Mutations in a nanobody against a bacterial addiction module antidote protein

The target, an addiction module antidote protein: MNSGTSRPHDEAVVEMLKADPEFANEYLAVALEQADQPGGQQALLAALRHIAEAQGMSAVAERAGMPRESLYRALSPRGNPTLKTWLAVLNATGLHLSVVRPH

The starting nanobody: QVQLVETGGGLVQAGGSLRLSCVASGGTFILYGVGWFRQAPGKERDFVAGIRWSNGKTYYQDSVKGRFTISRDNAKNTVYLQMNSLKPEDTAVYYCKALVRYLGGPPGLHAVWGRGTLVTVSS

Modelled complex:
């Protein structure tokens, strides 16, 4: 609606992720690369949340073995999920981590 | 910082064509995706078409497939929306949106929206 800073950006990203699920790789890679910077954890949670929203939060929660409300809370801007929880959600979205050597 | 400017909107008869342009400029950034969205009066903003910047792969809402074509010019940081066989229900403000990574800025991908350009399709 407005061109200000208060516009919800997650709806727009979610639509692109629905249209192109493989974009999730590029999106998450940016967040992982920057995770140790100030704000990086929030960006990482947001990236996974948008990927999960694109697939359907209820479906992702079911595959991850948790209630939907728990998933929303874990991936919220103030969330701090355990590594176990974060990996469970990542795997439920069809993604896996791998390690590459920087150049 | 990054600004998106849409052009090409206007009034056109049903069955006609328009070509929208969106130019991204300002600051230092990397584009990851660009899309077109539209908002008719009293309605929510709808996805129309998008393009992944890394490989040029395109995506379309079902209602515009075969009628609209998104394309890009990498050298100009410009995205186009060719709209053919326009219908009155295509009337809306069309917004360009980019997902960018700022070089030396806050982490993550950030959505940047243009101001919009009005498309009116008369019957």
């Amino acid at each position: 609606m407005n061109s200000g800073t208060s516009r919800p950006h997650d709806e727009a990203v979610v639509e692109m992720l629905k249209a192109d699920p493989e974009f999730a790789n590029e999106y998450l890679a940016v967040a992982l690369e920057q995770a140790d910077q100030p704000g990086g954890q929030q960006a990482l949670l947001a990236a996974l949340r948008h990927i999960a929203e694109a697939q359907g939060m209820s479906a992702v929660a079911e595959r991850a073995g948790m209630p939907r409300e728990s998933l929303y809370r874990a991936l919220s801007p103030r969330g701090n999920p355990t590594l176990k929880t974060w990996l469970a959600v990542l795997n439920a979205t069809g993604l896996h981590l791998s390690v590459v050597r920087p150049h | 910082q990054v600004q998106l400017v849409e052009t090409g909107g206007g009034l056109v008869q049903a069955g006609g064509s328009l070509r929208l342009s969106c130019v991204a400029s300002g600051g230092t950034f990397i584009l990851y995706g660009v899309g077109w969205f539209r908002q008719a009066p009293g309605k929510e903003r709808d996805f129309v078409a998008g393009i992944r910047w890394s490989n040029g792969k395109t995506y379309y809402q079902d209602s515009v497939k075969g009628r609209f074509t998104i394309s890009r010019d990498n050298a100009k940081n410009t995205v186009y929306l060719q709209m053919n066989s326009l219908k009155p229900e295509d009337t809306a403000v069309y917004y360009c949106k980019a997902l960018v990574r700022y070089l030396g800025g806050p982490p993550g991908l950030h959505a940047v929206w243009g101001r919009g350009t009005l498309v009116t399709v008369s019957s």

The site was a mostly helical stretch near the target's N-terminus. It offered a nonpolar surface formed by Ala12, Val13, Met16, Phe23, Tyr27 and Val30, with acidic residues alongside, among them Asp20, Glu22, Glu26 and Glu33. The nanobody met it with all three CDR loops and part of its framework.

All structures and effects on binding described here were computed, not measured. Each design carried one mutation and was compared with the working design, the best up to that point. Residues are numbered sequentially along each chain, not by an antibody scheme.

The first design had methionine in place of Leu99, a CDR3 residue that rested on the target's Val13, Met16 and Phe23. The change was predicted to be about neutral for binding. Methionine touched the same residues, although the binder's Ala111 lost contact with the target's His9. The spot seemed to accept either nonpolar side chain, and leucine stayed.

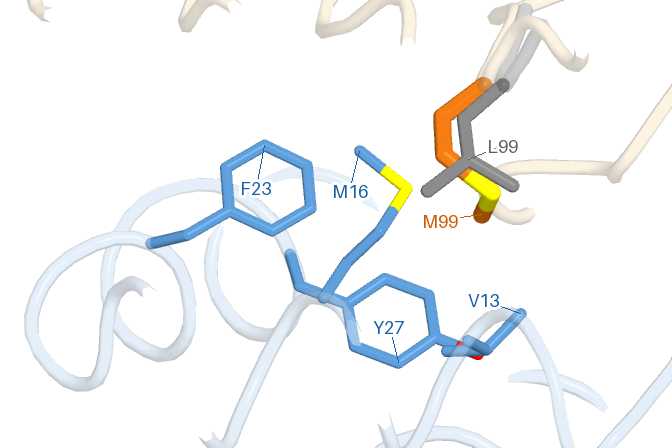
Methionine in place of Leu99 near the target's Val13, Met16, Phe23 and Tyr27, with the old side chain gray, the new one orange and the target's residues blue. Throughout, dashed lines are the polar contacts of just the one model drawn; some don't hold up in repeat predictions, and the text doesn't count them.

Glutamate was tried in place of Gly108, whose backbone in CDR3 formed a hydrogen bond with the target's Gln34. The variant was expected to lose much of its affinity. It could not be placed reliably on the target. The loop may have needed glycine's small size or backbone freedom, and a negative charge may also have been unwelcome on an acidic target.

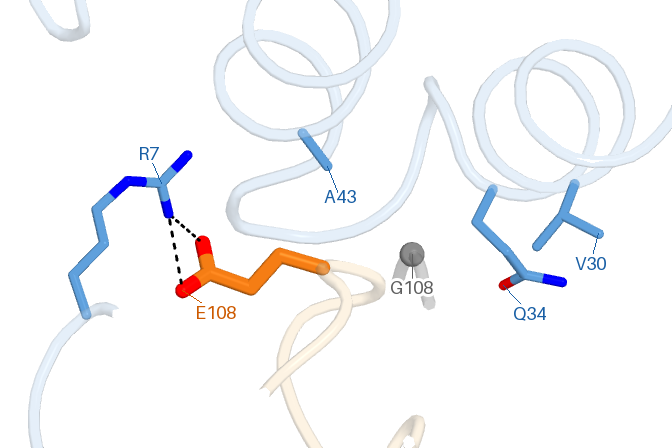
Glutamate in place of Gly108, with the target's Arg7, Val30, Gln34 and Ala43.

Next came tyrosine in place of Pro107, which lay against the target's Gln34 and the loop-to-helix junction at Gly39 and Gly40. Carrying tyrosine, the binder was predicted to attach less firmly. Its position on the target was uncertain. Glycines let a partner come close to the backbone, and a compact proline probably suited that surface better than a large aromatic ring.

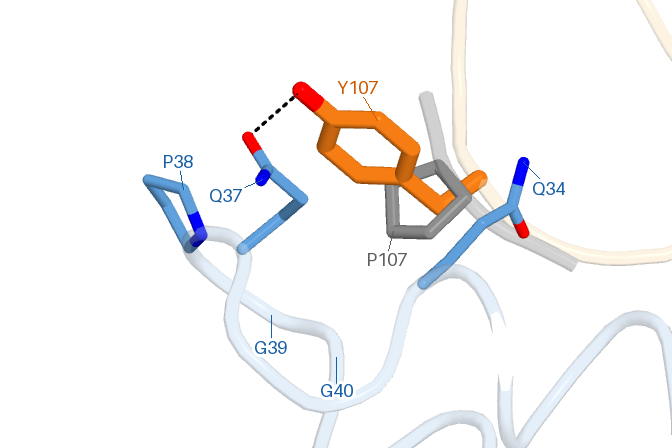
Tyrosine in place of Pro107, with the target's Gln34, Gln37, Pro38, Gly39 and Gly40.

Another CDR3 design had phenylalanine in place of Leu109, which nestled against the target's Phe23, Tyr27 and Val30. The change was computed to hurt binding badly. No trustworthy complex emerged. Both side chains are hydrophobic, so shape was the likelier problem, with a broad, rigid ring replacing a smaller branched group.

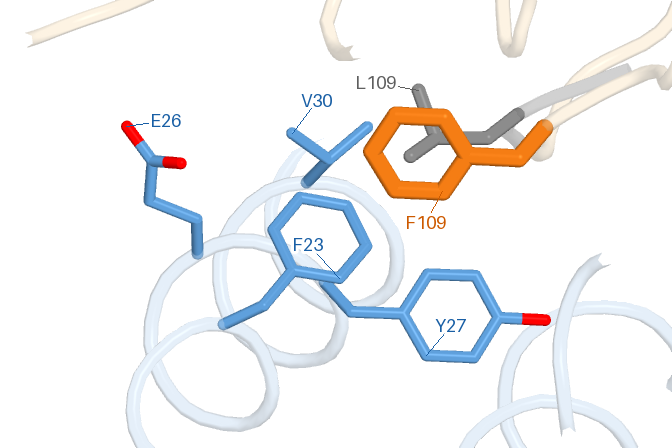
Phenylalanine in place of Leu109, with the target's Phe23, Glu26, Tyr27 and Val30.

In CDR2, aspartate was put in place of Arg52, which formed salt bridges with the target's Asp20, Glu22 and Glu26 and lay along Glu22 and Phe23. The variant was predicted to lose a great deal of affinity. The model found no dependable arrangement for it. A short, negative side chain could presumably neither pair with that acidic cluster nor replace arginine's packing.

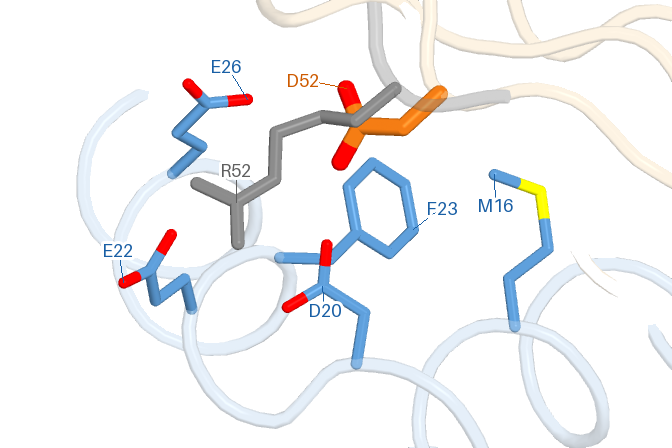
Aspartate in place of Arg52, with the target's Met16, Asp20, Glu22, Phe23 and Glu26.

Methionine was then tried in place of Pro107, the residue against the target's Gln34, Gly39 and Gly40. With methionine, the binder was expected to hold on less firmly. The new side chain kept those contacts and also reached Gln37, so the contacts did not explain the loss. Like tyrosine, it may have given up a loop shape that proline's ring maintained.

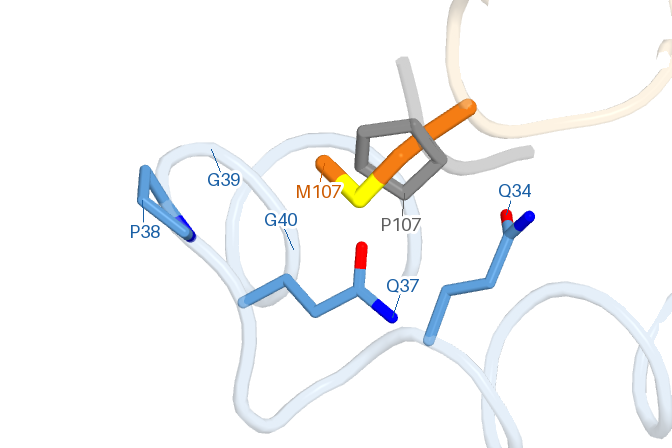
Methionine in place of Pro107, with the target's Gln34, Gln37, Pro38, Gly39 and Gly40.

The next mutation was arginine in place of Ser54, a CDR2 residue hydrogen-bonded to the target's Glu26. The change was predicted to hurt binding. Arginine leaned on Glu26 without forming a hydrogen bond or a salt bridge. An opposite charge was apparently not enough when the side chain was too long to pair at serine's short range.

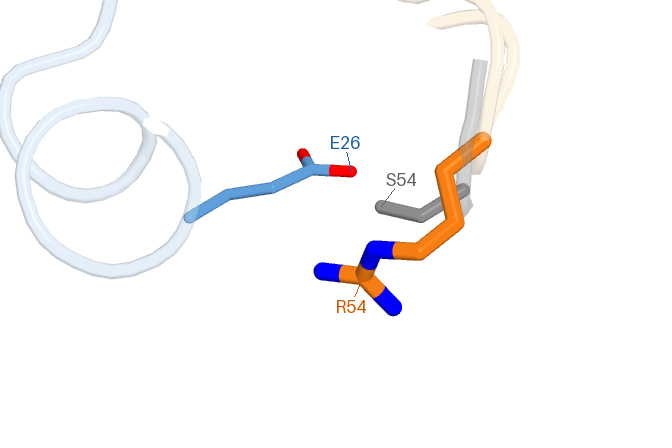
Arginine in place of Ser54, with the target's Glu26.

Tryptophan was tried in place of Arg52, the partner of the target's Asp20, Glu22 and Glu26 and a neighbor of Phe23. The variant was computed to lose affinity. Where it sat on the target remained unclear. An indole ring might have offered some packing, but it had no positive charge for the carboxylates.

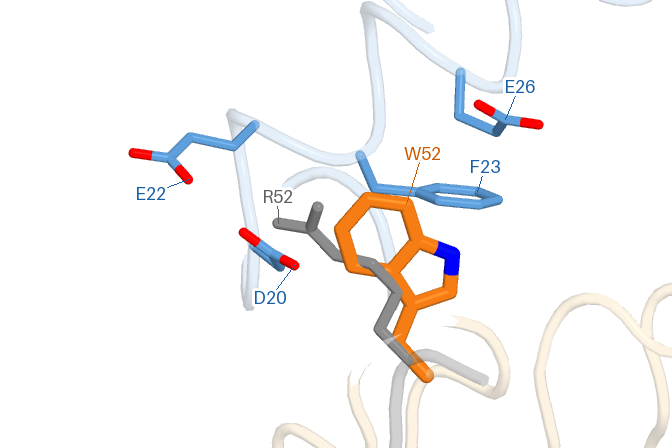
Tryptophan in place of Arg52, with the target's Asp20, Glu22, Phe23 and Glu26.

Another design had aspartate in place of Ser54 and its hydrogen bond to the target's Glu26. Carrying aspartate, the binder was modelled as attaching less firmly. The mutation set one negative charge close to another, and a new contact between the binder's Pro107 and the target's Ala43 did not make up for it. Both replacements at position 54 lost the hydrogen bond, suggesting that a small, neutral donor suited it.

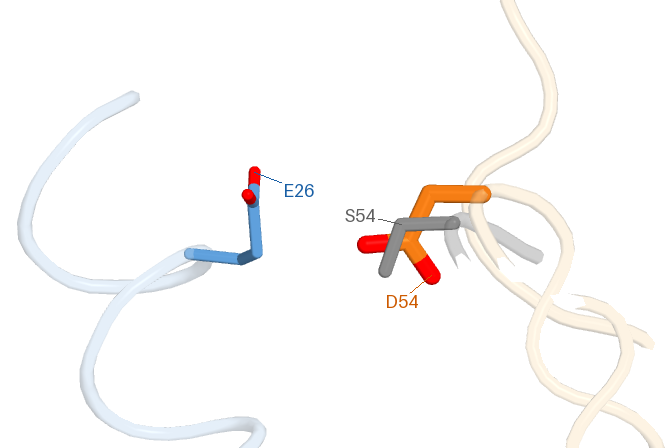
Aspartate in place of Ser54, with the target's Glu26.

Phenylalanine was put in place of Tyr59 in CDR2, which touched the target's Ala19 and Asp20 and was hydrogen-bonded to the latter. The change was predicted to make little difference to binding. The ring kept its packing while the hydrogen bond disappeared, so the hydroxyl seemed to contribute little. Tyrosine stayed, and the working design was still the starting sequence.

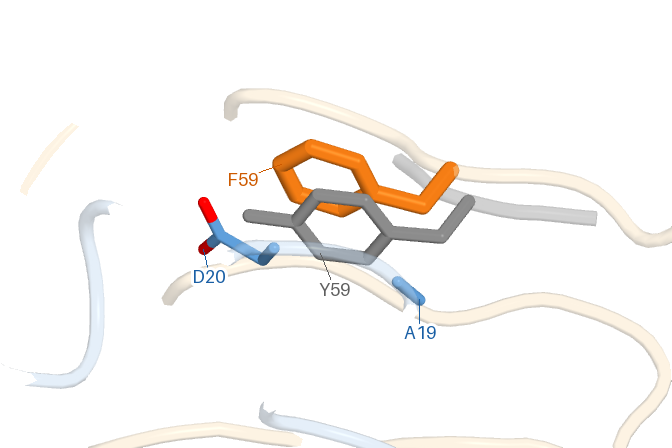
Phenylalanine in place of Tyr59, with the target's Ala19 and Asp20.

In CDR1, leucine was tried in place of Gly33, which only grazed the target's Met16. The variant was expected to gain affinity. Leucine pressed against Met16 and Phe23, while the binder's Phe37 also reached Met16 and its Pro107 reached Ala43. The side chain probably filled a gap over the nonpolar surface. This became the working design.

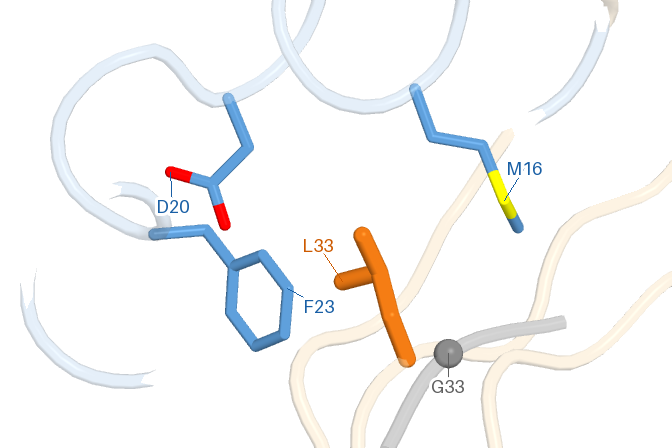
Leucine in place of Gly33, with the target's Met16, Asp20 and Phe23.

On that background, lysine was put in place of Arg52, which now formed salt bridges with the target's Asp20 and Glu26 and lay against Glu22, Phe23 and Glu26. With lysine, the binder was predicted to attach far less firmly. No convincing complex was obtained, although the charge was unchanged. The position probably depended on arginine's reach and its flat guanidinium group, which can engage several carboxylates at once.

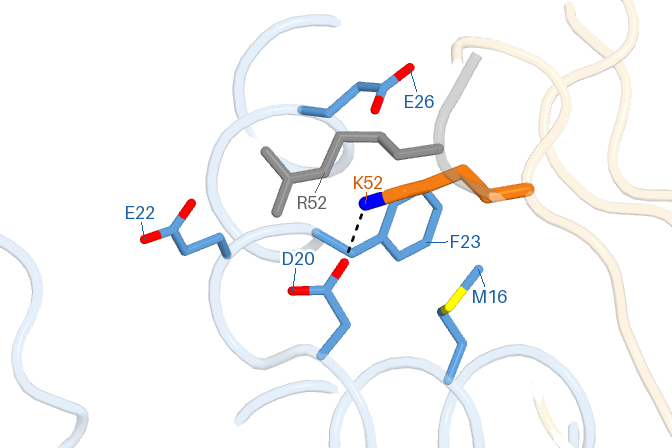
Lysine in place of Arg52, with the target's Met16, Asp20, Glu22, Phe23 and Glu26.

Tryptophan was then tried in place of Tyr32, a CDR1 residue resting on the target's Phe23 and Val30. The change was computed to hurt binding severely. The binding geometry became uncertain. The larger double ring may not have fitted where tyrosine did.

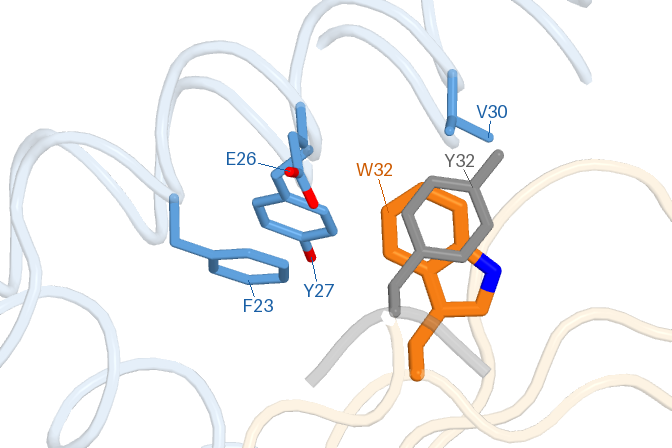
Tryptophan in place of Tyr32, with the target's Phe23, Glu26, Tyr27 and Val30.

Glycine in place of Arg52 removed the side chain that paired with the target's Asp20 and Glu26 and touched Glu22 and Phe23. The variant was predicted to suffer a large loss of affinity. It could not be positioned with confidence. Since glycine added neither bulk nor an opposing charge, the simplest reading of all the replacements here was that arginine itself supplied something important.

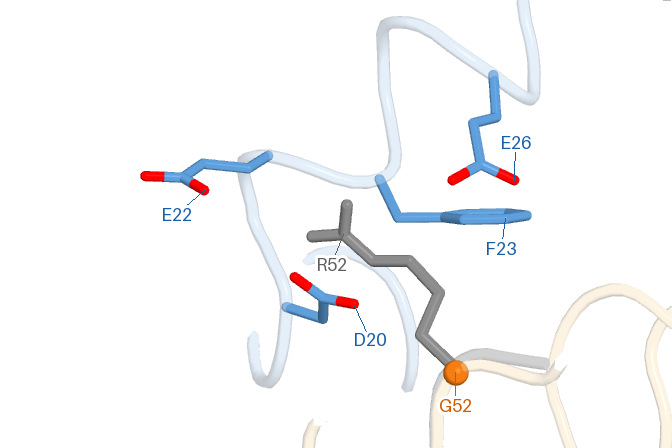
Glycine in place of Arg52, laid onto the earlier design's pose, with the target's Asp20, Glu22, Phe23 and Glu26.

Arginine was tried in place of Leu109, still seated against the target's Phe23, Tyr27 and Val30. Carrying arginine, the binder was expected to attach much less firmly. The model settled on no reliable placement. A long, charged side chain was probably both the wrong shape for this nonpolar spot and costly to bury there.

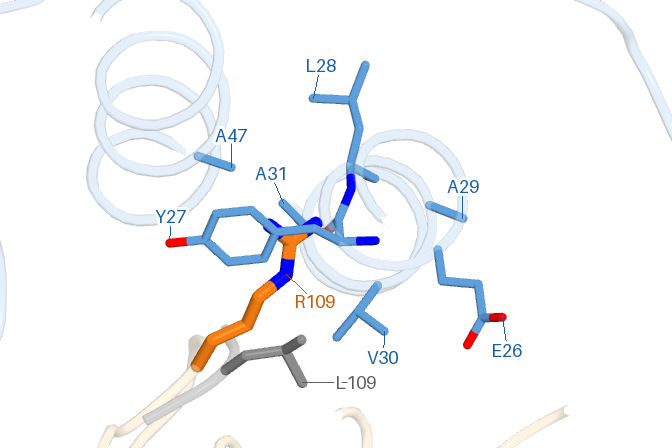
Arginine in place of Leu109, laid onto the earlier design's pose, with the target's Glu26, Tyr27, Leu28, Ala29, Val30, Ala31 and Ala47.

Phenylalanine in place of Leu109, the contact for the target's Phe23, Tyr27 and Val30, was tried again, now with Leu33 present. The change was predicted to hurt binding. Phenylalanine kept Tyr27 and Val30 and made a backbone hydrogen bond to the target's His9, but it lost Phe23. The salt bridges from the binder's Arg52 to Glu26 and from its Arg101 to Glu33 also disappeared, suggesting that the ring was accommodated only by shifting the interface.

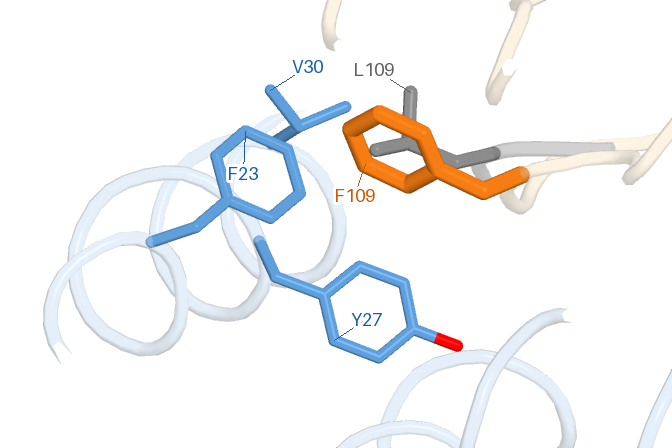
Phenylalanine in place of Leu109 on the Leu33 background, with the target's Phe23, Tyr27 and Val30.

Proline was put in place of Ala111, a CDR3 residue that just brushed the target's His9 and Val13. The variant was computed to gain affinity. Proline sat against His9, Ala12 and Val13, although the binder's Arg52 lost its salt bridge to Glu26. The ring probably filled spare room beside the helix and may also have stiffened CDR3. The mutation was carried forward.

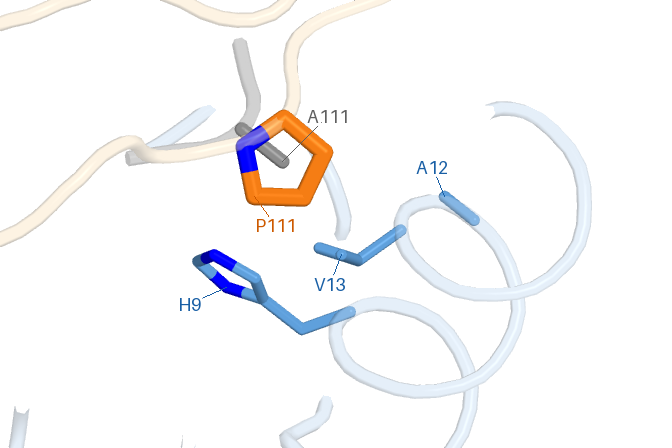
Proline in place of Ala111, with the target's His9, Ala12 and Val13.

That design, combining Leu33 and Pro111, was the best overall. It was predicted to bind far better than the starting nanobody, and its interface was modelled with confidence.

Its sequence: QVQLVETGGGLVQAGGSLRLSCVASGGTFILYLVGWFRQAPGKERDFVAGIRWSNGKTYYQDSVKGRFTISRDNAKNTVYLQMNSLKPEDTAVYYCKALVRYLGGPPGLHPVWGRGTLVTVSS

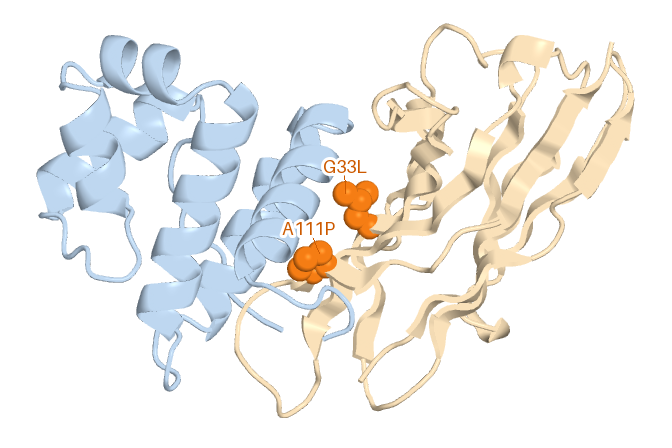
The whole final complex, with the target pale blue, the binder pale orange and the side chains that differ from the start shown as orange spheres.

The predictions favored close, well-sized packing along the target's nonpolar surface. In the binder, that meant tyrosine at 32 over Phe23 and Val30, leucine at 33 over Met16 and Phe23, leucine or methionine at 99, leucine at 109 against Phe23, Tyr27 and Val30, and proline at 111 against His9, Ala12 and Val13. Both predicted gains came from giving a small, scarcely engaged residue more nonpolar bulk. Near the target's Gln34, the predictions favored keeping the binder's Pro107 and Gly108.

On the acidic side, they favored arginine specifically at 52, facing the target's Asp20 and Glu22, and serine at 54 for Glu26, while either tyrosine or phenylalanine served at 59. The binder's Lys57, Lys97 and Arg101 paired with the target's Glu22, Glu15 and Glu33 in the final model, but were never varied. The predictions argued against larger rings at 32, 107 and 109, negative charges at 52, 54 and 108, a buried charge at 109, and the assumption that any positive side chain would suit a nearby carboxylate.